The target is a CtsR N-terminal HTH domain-containing protein from Bacillota.

Target sequence: MPNLTDYIEEYLKKLLALSSKKFIEIRRRELAGKFDCVPSQINYVLERRFSPERGYLVESRRGGGGCIRIYRIKPEITGSWREALHVHREEGFEPLKVRQLLQRMADEKIISRREYSLLAVVIHDEPYRLSGIEKSYYRKLQRILFNQALEELLKASY

Starting nanobody, numbered sequentially along the chain: QVQLVESGGGLVQAGASLRLSCAASGSIFTDRLGVMGWYRQAPGKQRELVAAIFLGDGDTNYADSVKGRFTISRDRAKNMVYLQMNSLKPEDTAVYYCNFLSARRRGIPDSWGQGTQVTVSS

Folding the sequences together gives this model.
């Protein structure tokens, strides 16, 4: 029997499927009001059902009290690519493995060579090492920057 | 539940135009995430999306088969949604339905109209 999380997920997927922009923009409170639930339930749905592994990207929008956007990842990014990208979100970040992944994405035309070159700068250790930040801390920063840059490239909206 | 009534269907020659109207019984334009859609169903075929409009920002989406020929629009003052159908083809022959998609608790179905027949002769 479907629960509230399933109904919210189904509704958001319907909206996203109908959007010509390939994203939807919502306020958490507005959505919570429609389903008669609290905004924390909306956060739970977004975290569990709209993850990159499931083919979605969720971001908060500047200046909107609880405003979010939900994007589809580009259709050419298949389950095998989504699973490969998962490594930097759930496991230790390894720049050499990430560079190899990016090279394969560029070879398969999922990203351009220019996009590859820009992302390669983010995963290069030199700028971070020069900042004087200890490796354990700059590895975290490097991971965060890479994830955000990659998410921007993977959005289906254009 | 909002009630929807379609009108404007009929029999026309290929190349002609028709304008379908969808009247809603309650205020639909206060729903920023509400979506009005036109769907069609030809005999023996599944119902398919023709056009949709987001009531908050006016974003529109069209099936590939109607792009450039059909235009969905809205009139907030009259609580109406329209489908302007130009350059009609025999393949456009179907029953056209209006739909209002809004978030709702379990057990409350989407609002659908009863449909209006469009027939395009060659």
């Amino acid at each position: 029997m479907p629960n509230l999380t399933d109904y919210i997920e189904e509704y958001l997927k319907k909206l996203l499927a109908l959007s010509s922009k390939k994203f939807i923009e919502i306020r958490r409170r507005e959505l919570a009001g429609k389903f008669d639930c609290v905004p924390s339930q909306i956060n739970y749905v977004l975290e569990r059902r709209f993850s990159p592994e499931r083919g979605y990207l969720v971001e908060s929008r500047r200046g909107g009290g609880g405003c979010i956007r939900i994007y589809r990842i580009k259709p050419e990014i298949t389950g095998s690519w989504r699973e490969a990208l998962h490594v930097h979100r759930e496991e230790g970040f390894e720049p050499l493995k990430v560079r190899q992944l990016l090279q394969r994405m560029a070879d398969e035309k999922i990203i351009s060579r220019r996009e590859y070159s820009l992302l390669a700068v983010v995963i290069h250790d030199e700028p971070y090492r020069l900042s004087g930040i200890e490796k354990s801390y700059y590895r975290k920063l490097q991971r965060i920057l890479f994830n955000q840059a990659l998410e921007e490239l993977l959005k289906a909206s254009y | 539940q909002v009630q929807l009534v379609e009108s404007g269907g009929g029999l026309v020659q290929a190349g002609a135009s028709l304008r379908l109207s969808c009247a809603a019984s309650g205020s639909i334009f206060t729903d920023r995430l509400g979506v009005m859609g036109w769907y069609r169903q030809a005999p023996g075929k599944q119902r398919e999306l023709v056009a949709a409009i987001f009531l908050g920002d006016g974003d529109t989406n069209y099936a590939d088969s109607v792009k450039g020929r059909f235009t969905i629009s809205r009139d907030r003052a009259k609580n109406m949604v329209y489908l302007q159908m130009n350059s009609l083809k025999p393949e456009d022959t179907a029953v056209y339905y209006c739909n209002f998609l809004s978030a709702r608790r379990r057990g409350i179905p989407d609002s659908w109209g009863q449909g209006t027949q469009v027939t395009v002769s060659s």

All structures and binding outcomes here are computational predictions, and none has been measured.

The first variant, F54I/N61H/S102M, was predicted to weaken binding greatly, and no reliable pose emerged. In CDR2, F54 had rested against target L15, L18 and S19, while N61 had hydrogen-bonded to the backbone of L18. S102 in CDR3 had only grazed the target. Losing the aromatic ring or the amide may have loosened CDR2, though the three mutations could not be separated.

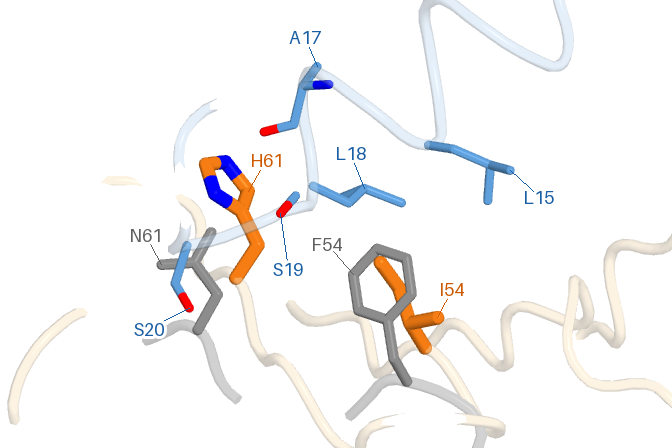
N61H and F54I near target L15, L18 and S20, with old side chains gray, new ones orange and target residues blue. Throughout, dashed lines are the polar contacts of just the one model drawn; the text follows the consensus of the predictions, so the two can differ.

With R32H/N61T/R104W, predicted affinity fell sharply from that of the starting design, again without a dependable pose. R32 in CDR1 had lain against target E30, and R104 in CDR3 had brushed target F35. Threonine is shorter than asparagine and may not have reached the backbone of target L18, but the histidine or the bulky tryptophan could also have been responsible.

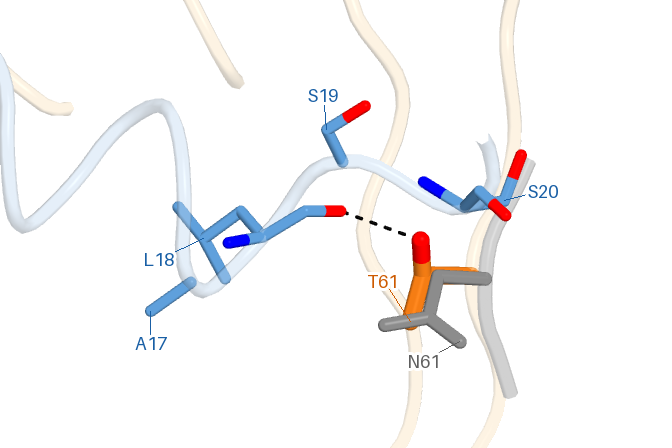
N61T beside target A17, L18, S19 and S20.

S102A/R105P, both in CDR3, was predicted to strengthen binding and became the working design. A102 stayed at the margin of target Y11. P105 gave up the arginine's salt bridge with target D36 and only skimmed K34 and F35. These contacts did not explain the gain, although proline restricts the backbone and may have steadied the loop.

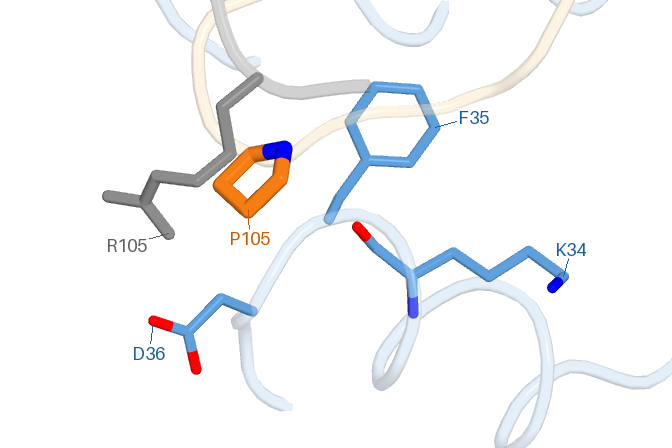
R105P next to target K34, F35 and D36.

Computed binding went down steeply with D31V/R32L/D59Y, which could not be placed reliably. In the working design, CDR1 residues D31 and R32 formed salt bridges with target K34 and E30, and D59 in CDR2 hydrogen-bonded to target S20. Larger or more hydrophobic uncharged residues were probably poor partners for these polar sites.

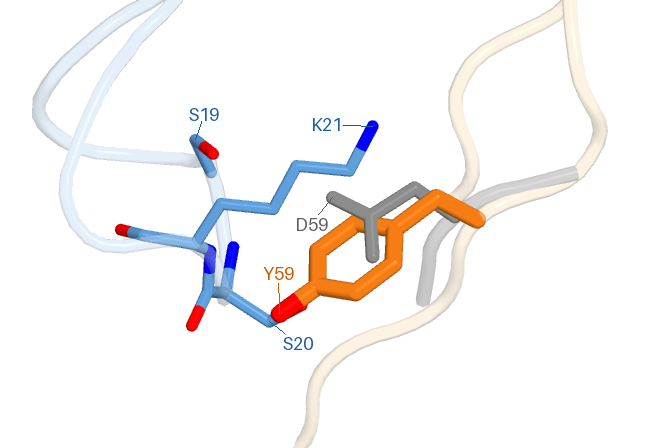
D59Y near target S19, S20 and K21, with the variant laid onto the earlier design's pose.

F54H/I108V was predicted to destabilize the complex severely, leaving its geometry uncertain. I108 in CDR3 had made no lasting contact, whereas F54 had covered target L15, L18 and S19. Suspicion therefore fell on the histidine, whose smaller, more polar ring is less suited to a pair of leucines.

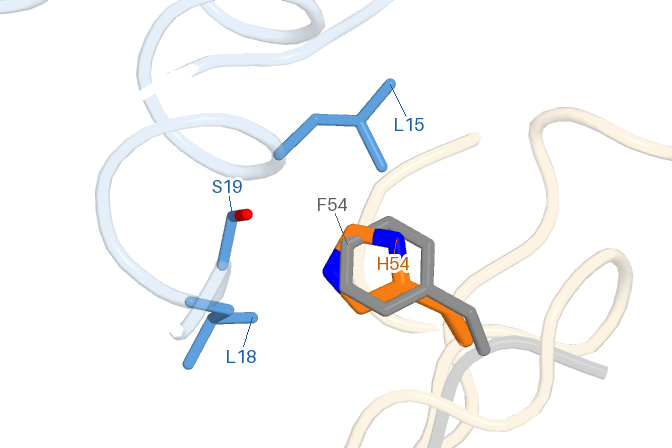
F54H facing target L15, L18 and S19.

Predicted affinity decreased with D31N/R32D. Neutral N31 only grazed target K34, and D32 made no persistent contact, so both CDR1 salt bridges were gone. Aspartate also brought a negative charge to a position that had faced target E30. New packing of binder N61 on target L18 apparently did not compensate.

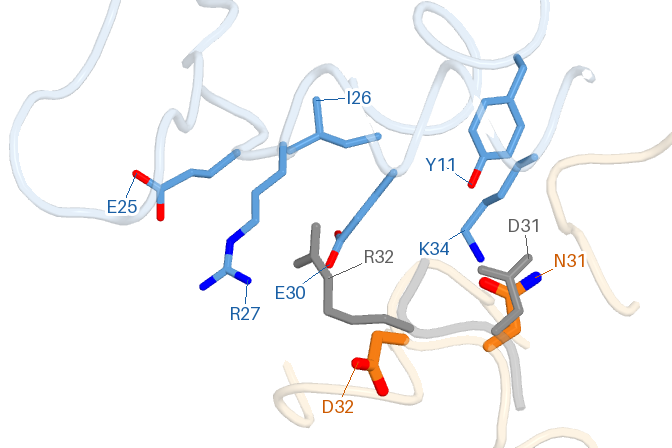
R32D and D31N near target R27, E30 and K34.

For A103D/P105Y in CDR3, computed binding dropped far below that of the working design, and no trustworthy pose was found. A103 had nestled against target Y11, K34 and F35, while P105 had lightly touched the last two. A carboxylate between aromatic rings would be costly to shield from water, and tyrosine would remove any stiffening supplied by proline.

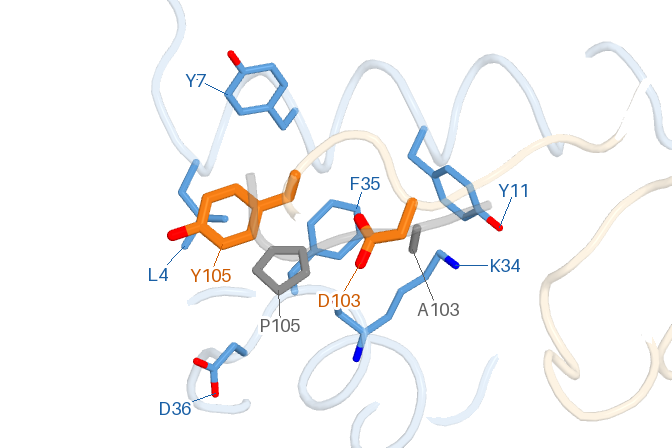
A103D and P105Y near target Y11, K34, F35 and D36.

D31E/R106K left predicted binding essentially unchanged, and the working design stayed as it was. E31 kept the salt bridge with target K34, and K106 in CDR3 brushed target Y7 as arginine had. Both mutations preserved charge, which suggested that charge mattered more than exact length at position 31.

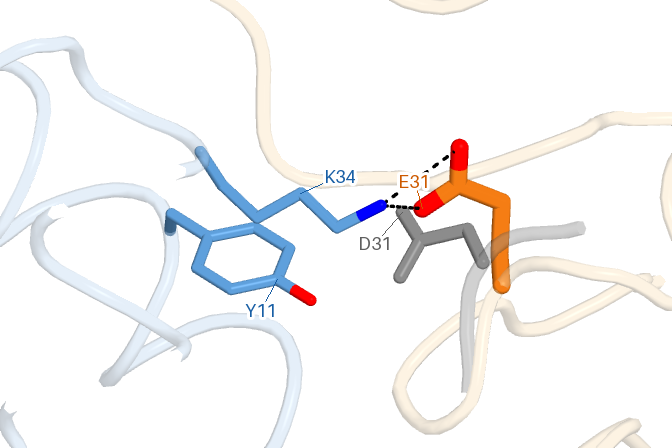
D31E alongside target Y11 and K34.

F29L/R104A/I108V was predicted to stabilize the complex and was carried forward. V108 now lay against target Y7, E10 and Y11, where isoleucine had made no steady contact. L29 in CDR1 remained out of contact, and A104 stayed peripheral to target K34 and F35. Elsewhere, binder N61 gained packing on target L18, while binder D59 lost its bond to the backbone of target S20, L101 its packing on Y11, and D110 its salt bridge with K14. The valine's new contacts may have outweighed these losses, but its effect was not isolated. Its presence here also pointed further to F54H as the problem in F54H/I108V.

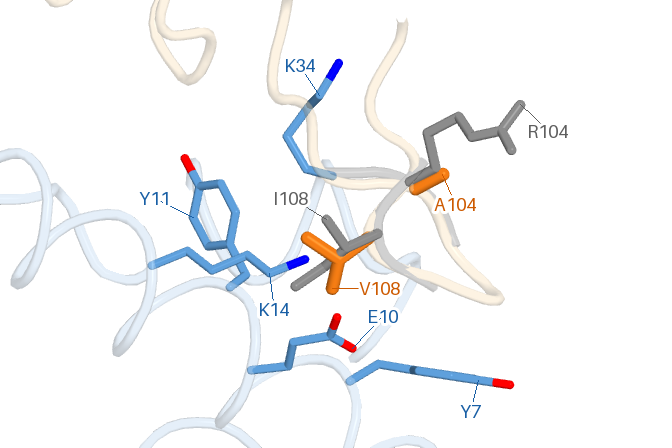
I108V and R104A near target Y7, E10, Y11, K14 and K34.

L33E/R106L brought a large decrease in predicted affinity and gave no credible pose. L33 in CDR1 had packed against target E30, L31 and K34, with its backbone hydrogen-bonded to target Y11. R106 had only skimmed target Y7. The likelier cause was glutamate, which put a charge in a partly hydrophobic site close to the like-charged E30.

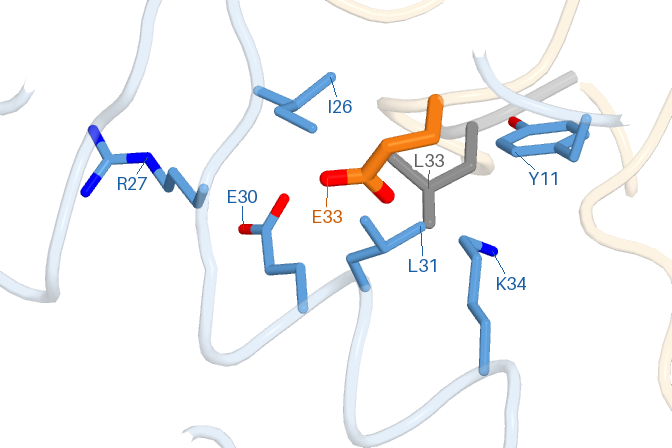
L33E among target Y11, I26, E30, L31 and K34.

D31F/R32H/N61Q was predicted to weaken binding markedly, with no well-defined complex. Phenylalanine could not replace the salt bridge to target K34, and histidine, being short and mostly neutral, was unlikely to keep the one to E30. Glutamine retained an amide, but its extra carbon may have misaligned it with the backbone of target L18.

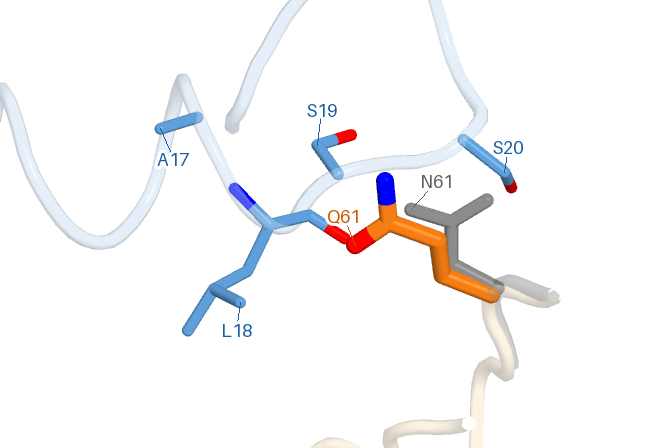
N61Q near target L18, S19 and S20, with the variant laid onto the earlier design's pose.

Computed binding also went down heavily with R32Y/L33Y/A103T, whose placement was unreliable. The variant removed the positive charge paired with target E30 and enlarged two closely packed residues, L33 against target L31 and its neighbors, and A103 against target Y11 and F35. Crowding at either site could have added to the loss of the salt bridge.

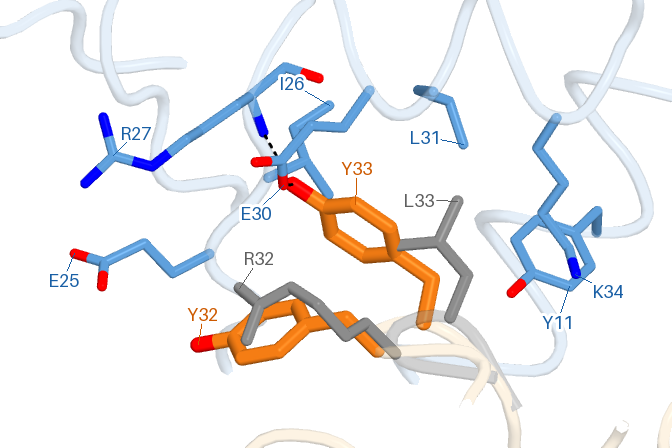
L33Y and R32Y near target Y11, E30, L31 and K34.

V35F/N61V/A103I was predicted to destabilize the complex substantially, and the nanobody adopted a different pose. Binder V35 in CDR1 had packed on target L18, and the phenylalanine replacing it spread over Y11, K14, L15 and L18. V61 lost the hydrogen bond to target L18 and only grazed L15, while I103 met target E10 and Y11 instead of Y11 and F35. The larger side chains may have forced the shift, and their new contacts did not make up for it.

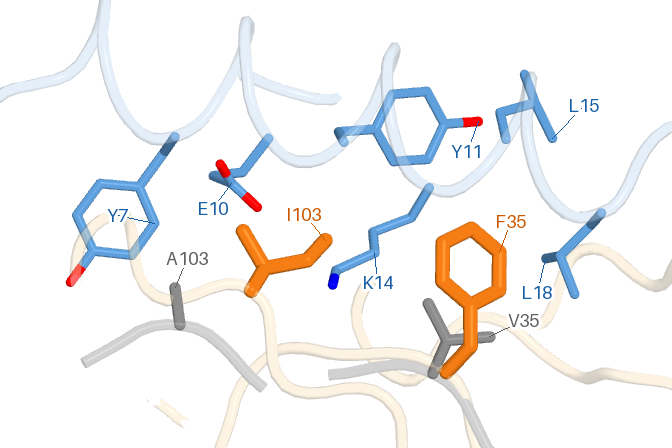
A103I and V35F near target E10, Y11, K14, L15 and L18, with the old binder laid onto the new pose.

With G107W/P109I in CDR3, predicted affinity increased, making this the working design. W107 packed against target Y7, which glycine had only brushed, while I109 made no steady contact. Binder R106 gained packing on target L4 and a backbone-to-backbone hydrogen bond with F35, and binder V108 took up the contact with target F35 that P105 lost. Replacing a glycine and a proline may have reshaped the loop to fit this aromatic surface.

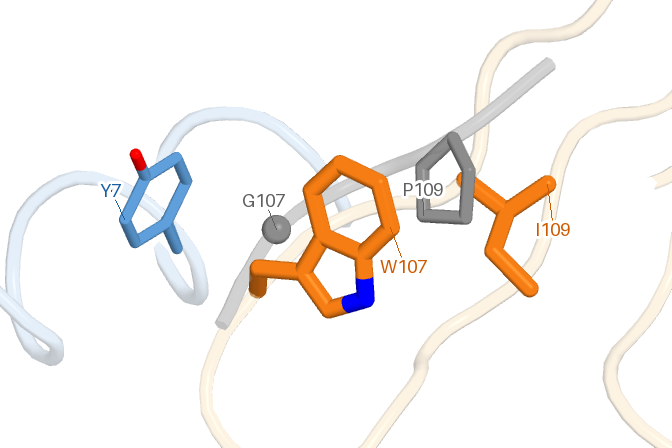
G107W and P109I, shown with target Y7.

R32H/L33V/N61F sent computed binding far down and yielded no convincing pose. It put three established interactions at risk: the salt bridge to target E30, the leucine's packing around target L31, and the hydrogen bond to the backbone of target L18. Valine has less reach than leucine, and a phenylalanine side chain cannot donate that bond.

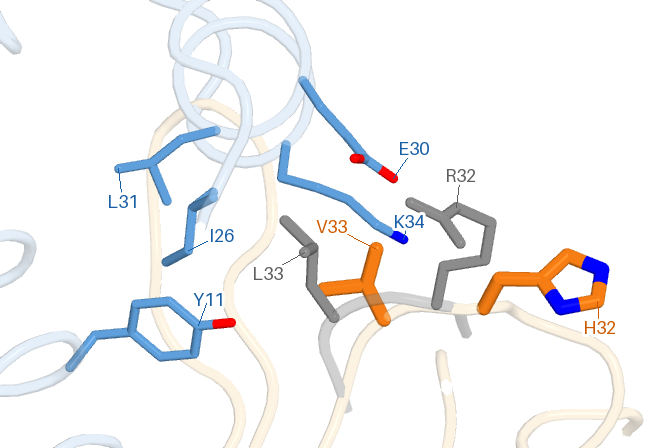
L33V and R32H near target E30, L31 and K34, with the variant laid onto the earlier design's pose.

T30D/W107G was predicted to bind about as well as the working design and was not adopted. D30 in CDR1, like threonine, made no lasting contact. G107 only skimmed target Y7 and F35, and the recently gained contacts of binder R106 and V108 disappeared. The contacts did not explain why this cost so little. I109 may have supplied some of the earlier gain, or D30 may have offset the loss, so tryptophan could not take sole credit.

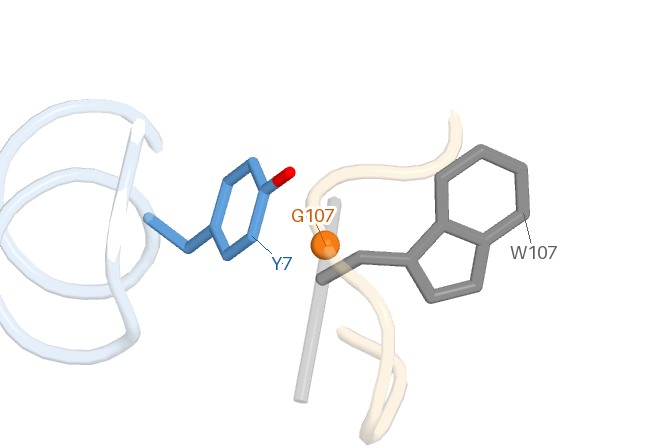
W107G beside target Y7.

The best design overall carried F29L/S102A/R104A/R105P/G107W/I108V/P109I. It was predicted to bind far more strongly than the starting nanobody, with a confidently modelled interface.

Final sequence: QVQLVESGGGLVQAGASLRLSCAASGSILTDRLGVMGWYRQAPGKQRELVAAIFLGDGDTNYADSVKGRFTISRDRAKNMVYLQMNSLKPEDTAVYYCNFLAAAPRWVIDSWGQGTQVTVSS

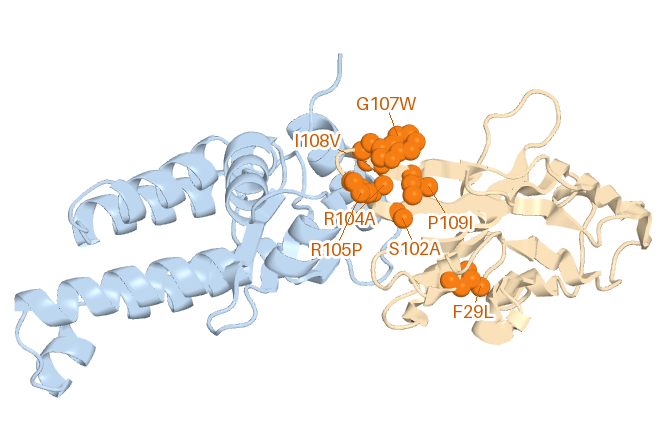
The final complex, with the target pale blue, the binder pale orange and side chains that differ from the start shown as orange spheres.

For this target, the predictions favored keeping the contacts of CDR1 and CDR2, although most evidence came from combined mutations. In CDR1, that meant an acidic residue at 31 for target K34, arginine at 32 for target E30, and leucine at 33 against target L31. Target L18 was met by the hydrophobic binder residues V35, L49 and F54, and its backbone by the amide of N61. Binder D59 and T60 hydrogen-bonded to target S20, and binder D57 paired with target K21.

CDR3 offered the most room for predicted gains. The favored loop kept a small alanine at 103 against target Y11 and F35, proline at 105, and valine at 108 against target Y7, E10, Y11 and F35. Binder L101 and D110 engaged target K14, while tryptophan at 107 covered target Y7 but appeared dispensable. The predictions argued against removing the CDR1 charges, putting polar groups at 33 or 54, enlarging 35 or 103, and replacing N61.